Minibinder design against a peptidase A2 domain-containing protein from the TACK group

Target sequence: MLVRARVRVRGTRSSRSLMALVDTGARMSVLDKELAEELGVNYTGRELSFISISGHRLRASEAVVLEFEVDGELLRYEAVAVADLPEAVKAALRSSGLDERLVVGLLTLERANMVPDATRGLLRRVEAFIF

Starting binder, 65 residues: MSDKEIEEIARLLKKYFRKKGMSYEEREKFFRDLLEAAKDDEEAQDFAVRLTIKFFLYPAPESEN

In silico complex, binder last:
Amino acid sequence: MLVRARVRVRGTRSSRSLMALVDTGARMSVLDKELAEELGVNYTGRELSFISISGHRLRASEAVVLEFEVDGELLRYEAVAVADLPEAVKAALRSSGLDERLVVGLLTLERANMVPDATRGLLRRVEAFIF
Amino acid sequence: MSDKEIEEIARLLKKYFRKKGMSYEEREKFFRDLLEAAKDDEEAQDFAVRLTIKFFLYPAPESEN
């Protein structure tokens, strides 16, 4: 089952609230370039480039958003990969009722102390730290 | 279906598309058509969405060069 989370992202110009896919196959959270421009992000100067399984070169720029709140857990200065998401990926996200502009990745979840629950399609807090 | 199984299917599709000489645009249309065909079946939709994401967004394994 797809895992989703409510996300609020704040940049230097604006903030947005959206329902995003959670996919731990993505190491970093991925933010579409158009949304990054609307928010205002701080680019680090580090560029990422890879050839996807499709055989197409995907370029991403590392950036920092001021706030990244995932299911109510606030993270400040979260690093994200800003990319021009393929239209087929956007269509897949829209077909699932998810925002086409953001995917929550593994490092963001670990920082938020959350794990995906694929049975319920939601995040849950890490219970192993209940002391 | 596991993420590893879906990723393997994506790699096999890449080989098939290369053999057929399909352009990037033709590959995108294939996935858009797959998503449309799967929209009324929850399991098929889950598969189609996950396959599309794996195919276009994730880097190719090093062994596939």
């Amino acid at each position: 089952m797809l895992v989703r989370a409510r996300v609020r992202v704040r940049g230097t110009r604006s903030s947005r609230s959206l329902m995003a896919l959670v996919d731990t196959g993505a190491r970093m959270s991925v933010l579409d370039k158009e949304l990054a421009e609307e928010l205002g992000v701080n680019y680090t100067g580090r560029e990422l480039s890879f050839i996807s399984i499709s055989g197409h070169r995907l370029r991403a720029s590392e950036a920092v958003v001021l706030e990244f709140e995932v299911d109510g857990e606030l993270l400040r200065y979260e690093a994200v990969a800003v990319a021009d998401l393929p239209e087929a990926v956007k269509a897949a996200l829209r077909s699932s009722g998810l925002d086409e502009r953001l995917v929550v990745g593994l490092l963001t979840l670990e920082r938020a102390n959350m794990v995906p629950d694929a049975t319920r399609g939601l995040l849950r807090r890490v219970e192993a730290f209940i002391f | 279906m596991s993420d590893k199984e879906i990723e393997e299917i994506a790699r096999l599709l890449k080989k098939y598309f290369r053999k057929k000489g399909m352009s990037y645009e033709e590959r995108e249309k294939f996935f858009r058509d797959l998503l449309e065909a799967a929209k009324d079946d929850e399991e098929a939709q889950d598969f189609a969405v996950r396959l599309t994401i794996k195919f276009f967004l994730y880097p190719a394994p090093e062994s596939e060069n």

The site on this peptidase A2 domain-containing protein has two main parts. Target F50 to H56 form two short strands and their connecting loop, which meet all three binder helices and pair with the binder's backbone at F55, Y58 and A60. The target helix running from E87 to S96 lies against binder helices 2 and 3. Target L2, L21, D23 and G25 provide further contacts. All structures and binding effects described here are computed predictions, not measurements.

Each design is made from the current lead and compared with it, beginning with the starting binder. Target residues are always labelled as such, and unlabelled residues belong to the binder.

1. K14Y changes a helix 1 lysine that rests against target I53. Predicted effect on binding to the target: probable improvement. The tyrosine keeps that contact and also reaches target S54 and G55, while R11 now touches target I53. A broad aromatic ring likely covers this loop better than a thin, charged side chain. This design becomes the current lead.

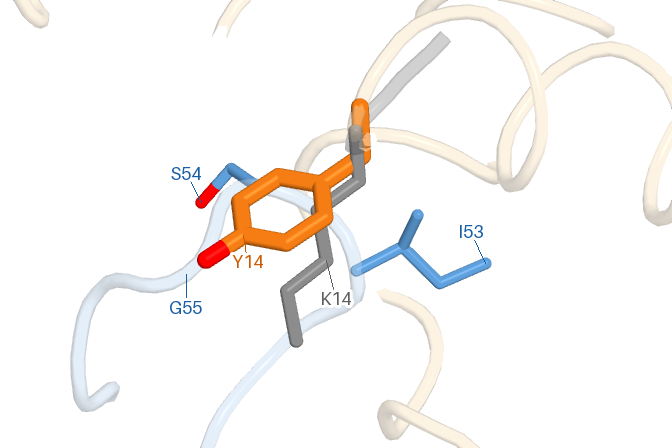
K14Y beside target I53, S54 and G55, with the old side chain in gray, the new one in orange and target residues in blue. The close-ups each come from a single predicted structure, whose polar contacts are dashed; the text goes by what most predictions agree on, which may be fewer bonds.

2. D46A and F56R both fall in helix 3. D46 hydrogen-bonds to the backbone of target L2, while F56 lies against target S54, P86, A88 and V89 and bonds through its backbone to target S52. Predicted binding after these mutations is far weaker. The binder can no longer be placed reliably, so there are no new contacts to read. Putting a charge into the largely nonpolar patch around F56 is a plausible cause, but the loss of D46 may contribute. Neither mutation is kept.

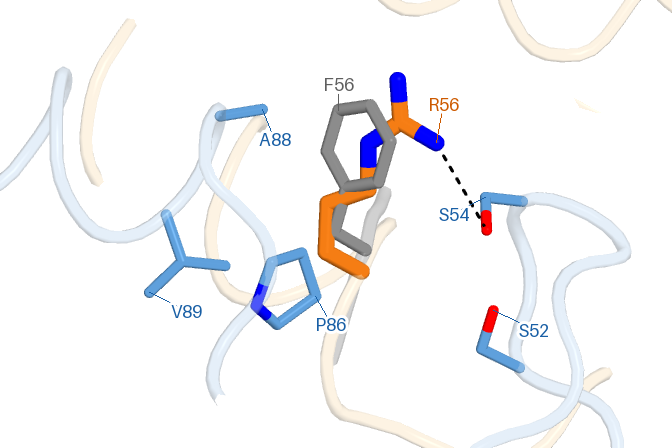
F56R with target S52, S54, P86, A88 and V89.

3. F56Y and Y58N alter the same phenylalanine and a loop tyrosine, which hydrogen-bonds to target D23, touches target G25 and pairs its backbone with target I53. Predicted verdict: neutral for binding. Y56 retains the ring's packing, and N58 keeps the bonds to target D23 and I53 while adding one to the backbone of target G25. Elsewhere, R27 and E28 lose hydrogen bonds and helix 3 gains some packing, so gains and losses may cancel. The current lead stays.

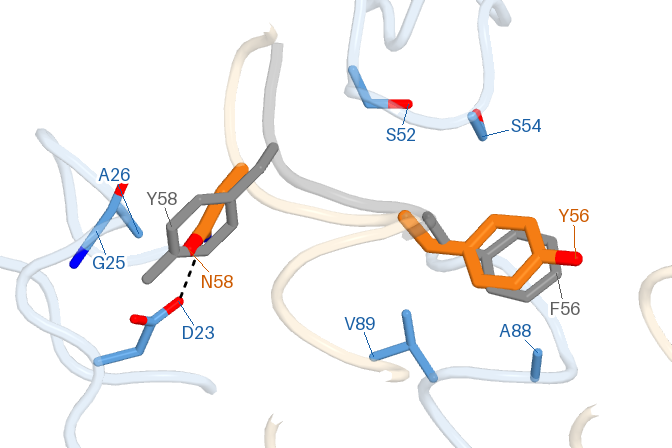
F56Y and Y58N with target D23, G25, S52, S54, A88 and V89.

4. N65W replaces the last residue of the binder, which only grazes target I51. The variant is predicted to bind no differently. The tryptophan finds no lasting contact, probably because the chain end is too mobile to hold a ring against the target. The mutation is not kept.

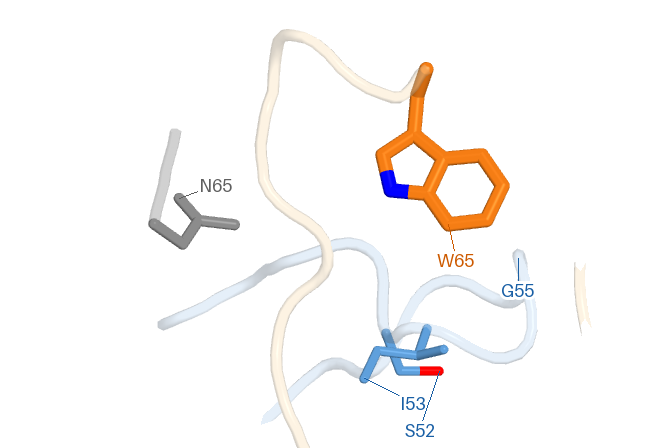
N65W near target S52, I53 and G55, with the old binder laid onto the new pose.

5. E28Q changes a helix 2 glutamate that hydrogen-bonds to the backbone of target E87 and A88 and leans on the latter. In the prediction, it seems to help binding. Glutamine makes the same contacts, so these alone do not explain the gain. It may help by removing a negative charge near target E87 while preserving side-chain length and hydrogen bonding. E28Q joins K14Y in the current lead.

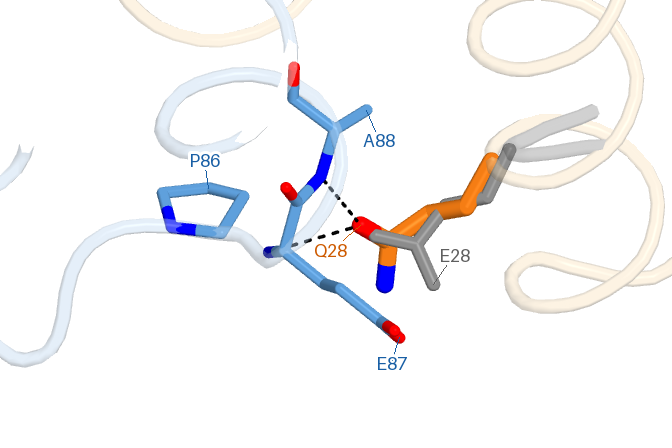
E28Q with target P86, E87 and A88.

6. P59L replaces a loop proline that sits against target F50. With it, the modelled binder appears to bind the target less tightly. Leucine still touches target F50, but its neighbours adjust: Y58 leaves target D23, and both F55 and Y58 gain contact with target I53. Proline's rigidity probably holds this loop in a useful shape that a flexible side chain cannot maintain. P59 stays.

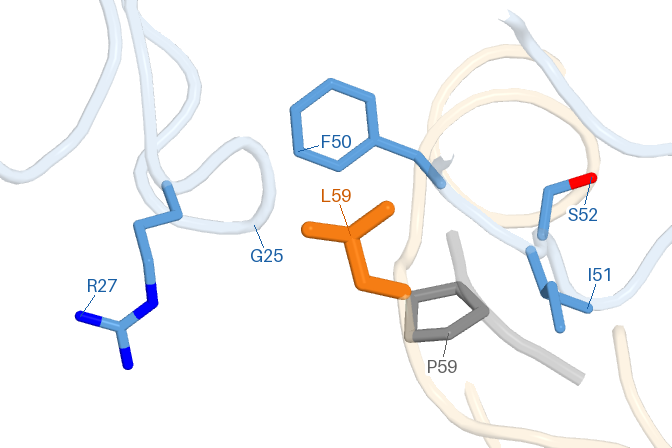
P59L with target G25, R27, F50, I51 and S52.

7. R27F and F55L change two residues that hydrogen-bond to the backbone of target S54. R27 does so from helix 2 with its side chain, and F55 from helix 3 with its backbone, while also packing against target I53 and S54. Predicted effect on binding: probable impairment, and a large one. F27 touches target S54 without the bond. L55 pairs with the target backbone but no longer packs against target I53, and neither do A10 and Y14. Poorer enclosure of this loop is a likely cause, though the two mutations cannot be separated. Both are dropped.

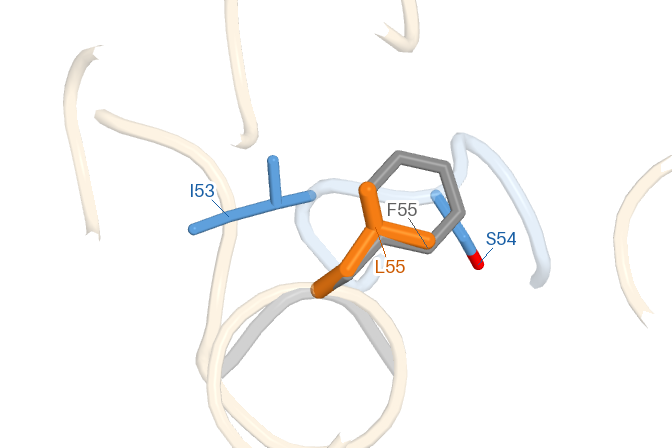
F55L with target I53 and S54.

8. Y58H replaces the tyrosine that contacts target D23, G25 and I53. Computed binding after the mutation is about the same. Histidine reproduces the hydrogen bond to target D23, the packing and the backbone pairing, so a smaller polar ring seems an adequate substitute. The current lead keeps Y58.

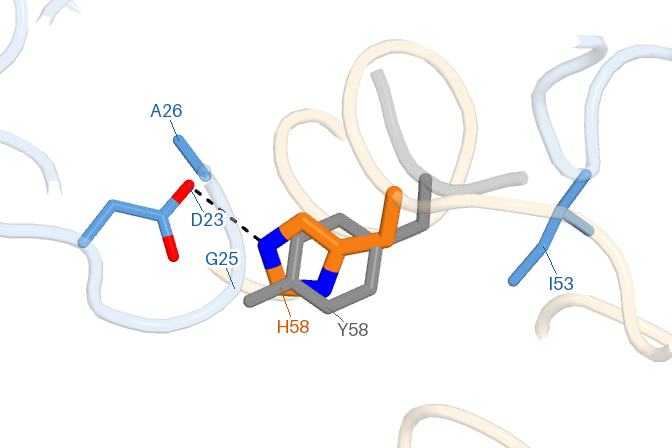
Y58H with target D23, G25, A26 and I53.

9. T52D changes a helix 3 threonine that nestles against target A88 and A92. Predicted verdict: destabilizing for binding. Aspartate touches target A92 but loses target A88. The alanines' methyl groups offer a carboxylate no partner, so partly burying its charge is probably costly. T52 stays.

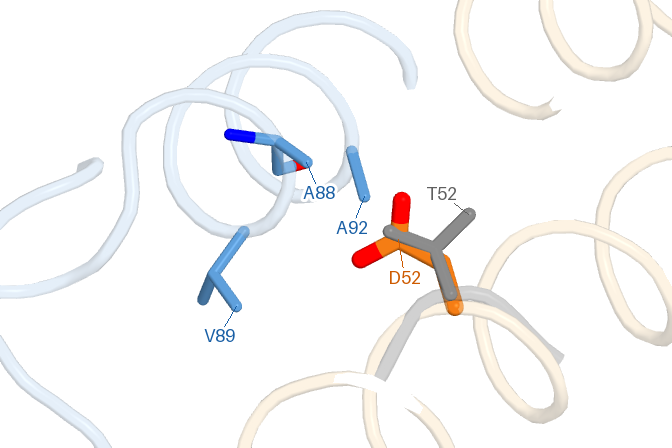
T52D with target A88, V89 and A92.

10. N65Q lengthens the terminal asparagine, which has no stable target contact in the current lead. For this variant, the modelled interface binds no differently. Glutamine just brushes target I51, presumably too lightly to matter. The mutation is not carried forward.

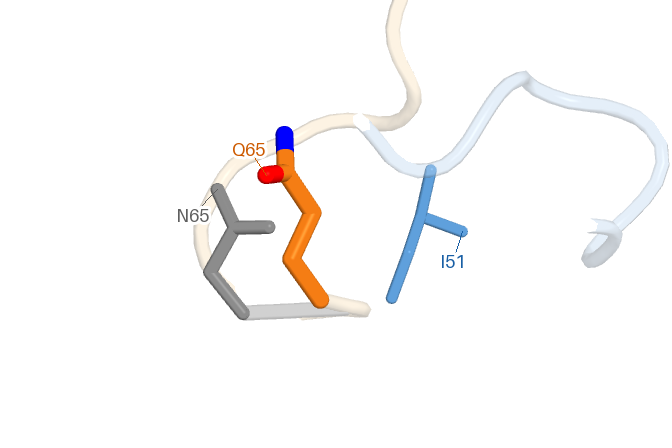
N65Q with target I51.

11. L57M replaces a leucine at the end of helix 3 that touches target V89. It seems binding-neutral in the prediction. Methionine reaches further, adding target L58, L85 and P86. The wider contact brings no evident benefit, perhaps because ordering a more flexible side chain offsets it. L57 stays.

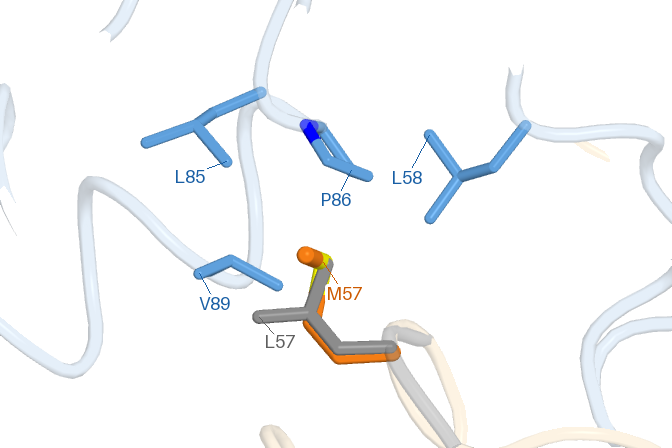
L57M with target L58, L85, P86 and V89.

12. Q28R replaces the glutamine that bonds to the backbone of target E87 and A88. With it, the binder is predicted to hold the target less tightly. Arginine loses both bonds and only skims target E87, despite their opposite charges. It is probably too long, and it cannot accept hydrogen bonds from the free backbone NH groups at the start of a helix. Q28 stays.

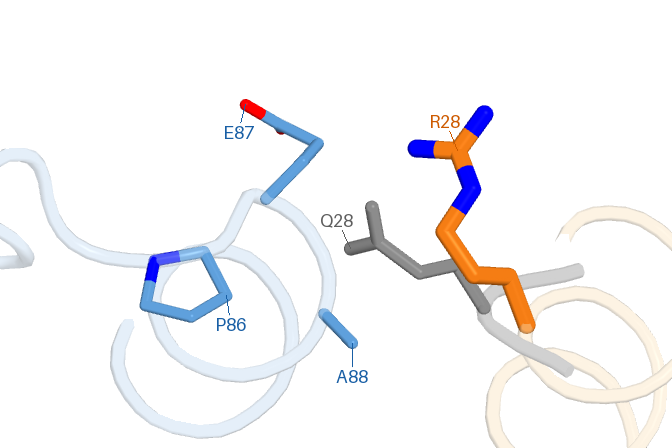
Q28R with target P86, E87 and A88.

13. Y58S removes the ring that lies against target D23 and G25 and hydrogen-bonds to the former. Predicted effect on binding: probably a wash. Serine retains only the backbone pairing with target I53. This suggests that the side-chain contacts here, including the bond to target D23, contribute little. The current lead is unchanged.

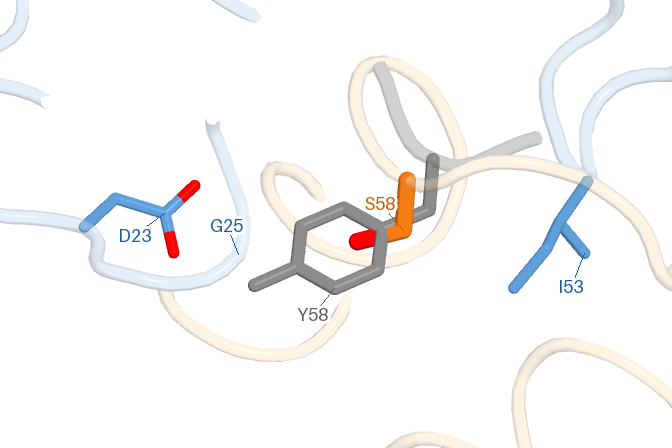
Y58S with target D23, G25 and I53.

14. L35F and F55N change a helix 2 leucine that touches target A91 and A92, and the phenylalanine on target I53 and S54. Binding after this pair is expected to be far weaker. F35 shifts to target A92 and S95, and Q45 loses its bond to the backbone of target S95. N55 still contacts target I53 and S54, but offers a small polar group in place of a ring. Crowding at the target helix or lost nonpolar cover at the target loop could each be responsible. Neither mutation is kept.

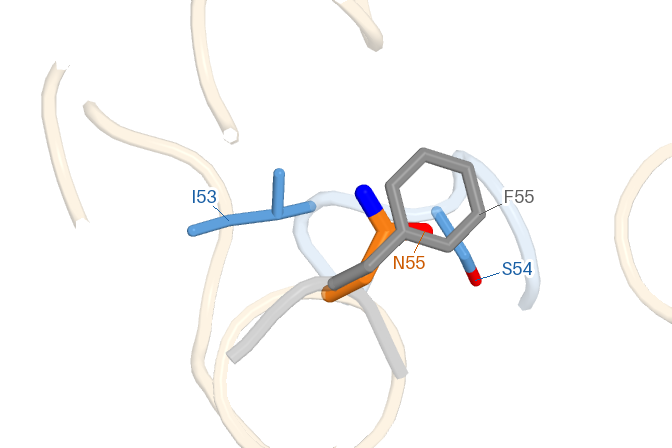
F55N with target I53 and S54.

15. Y24Q replaces a helix 2 tyrosine that lies against target H56. Computed verdict: destabilizing for binding. Glutamine keeps the contact and even adds a hydrogen bond to the histidine, but R27 loses its bond to target S54, and Q28 its bond to target E87. The ring may pack better on the histidine and help position helix 2. Y24 stays.

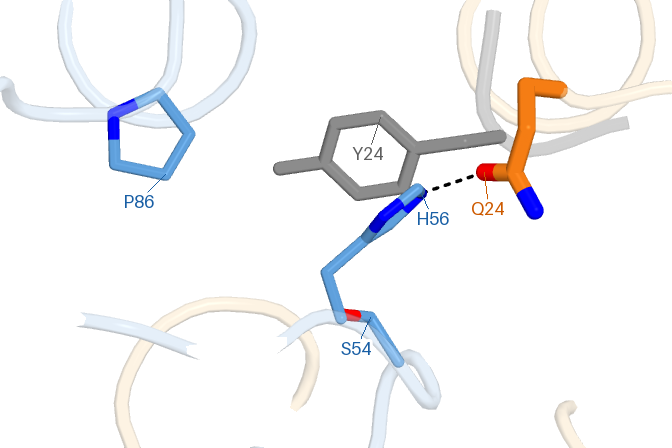
Y24Q with target S54, H56 and P86.

16. L35A shortens the leucine that rests on target A91 and A92. This variant is predicted to bind no differently. Alanine makes only glancing contact with the target helix, while R32 gains contact with target A88, T52 with target V89 and D46 with target M1. These adjustments may make up for the missing bulk. The current lead keeps L35.

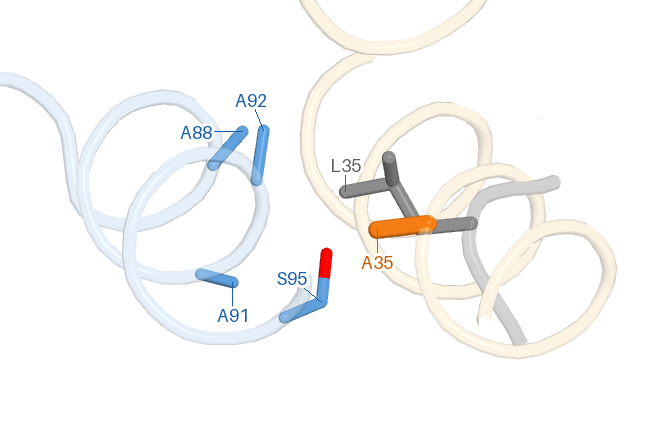
L35A with target A88, A91, A92 and S95.

17. D40N changes a loop aspartate that has no lasting contact with the target. As modelled, it seems binding-neutral. Asparagine makes no steady contact either, and the position is probably too distant for its charge to matter. D40 stays.

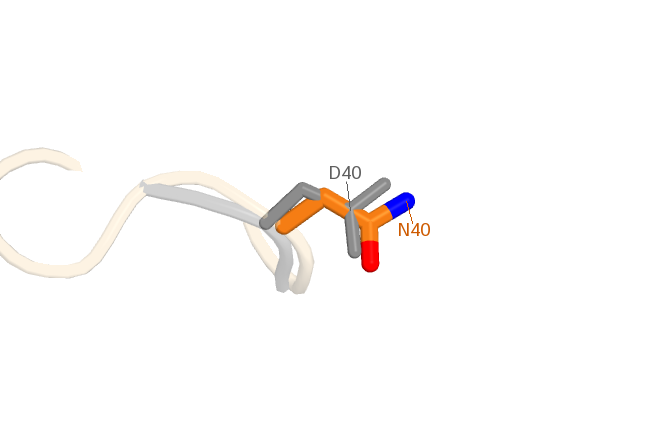
D40N, with no target residue close enough to be drawn.

18. R11I and A60L change a helix 1 arginine that touches target I53, and a loop alanine that packs against target I51 and pairs with its backbone. With both, the modelled binder appears to bind the target more tightly. I11 stays on target I53, L60 keeps the alanine's contacts and also reaches target I53, and F55 gains a backbone bond to that residue. A more nonpolar enclosure for the target isoleucine is the likely reason, though neither mutation can be credited alone. Both enter the current lead.

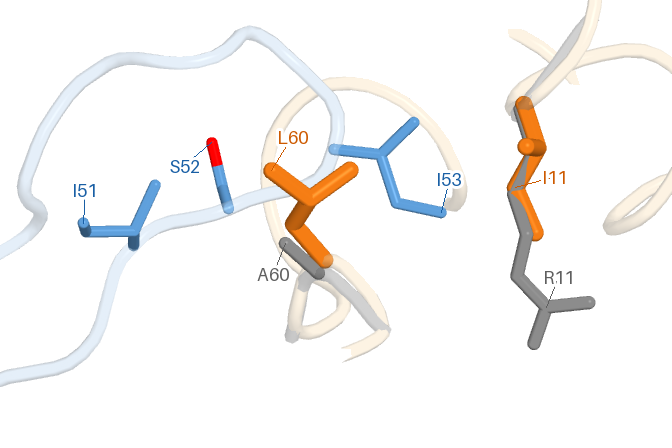
R11I and A60L with target I51, S52 and I53.

The best design overall is design 18, which carries R11I, K14Y, E28Q and A60L. It is predicted to bind far better than the starting binder, and its interface is modelled with confidence.

Final sequence: MSDKEIEEIAILLYKYFRKKGMSYEERQKFFRDLLEAAKDDEEAQDFAVRLTIKFFLYPLPESEN

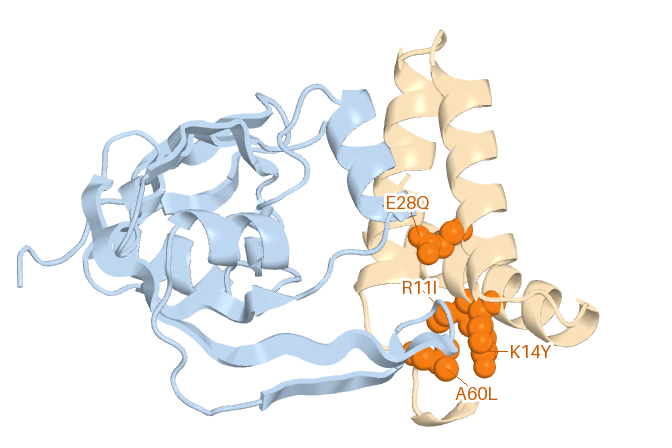
The whole final complex, with the target in pale blue, the binder in pale orange and the side chains that differ from the start as orange spheres.

The predictions favor a binder that surrounds target I53 and its loop with nonpolar and aromatic side chains. A10, I11, Y14, F55 and L60 supply this cover, while the backbones of residues 55, 58 and 60 pair with target S54, I53 and I51. Nearby, the predictions prefer proline at 59, against target F50, and an aromatic ring at 24, against target H56.

Along the target helix, they favor a neutral amide at 28 to bond with the backbone of target E87 and A88, and a small uncharged side chain at 52. An aromatic ring at 56 appears to suit the patch formed by target P86, A88 and V89. Arginine at 28 and aspartate at 52 are best avoided. F55 and F56 are worth preserving, since every large predicted loss involves removing one of these rings, although always alongside another mutation.

Position 58 tolerates varied polar side chains, all of which keep its backbone pairing. Alanine at 35, methionine at 57 and the mutations at 40 and 65 make little predicted difference. Extra contacts alone are not enough: the predictions favor nonpolar cover around target I53 and uncharged, well-fitting side chains at the start of the target helix.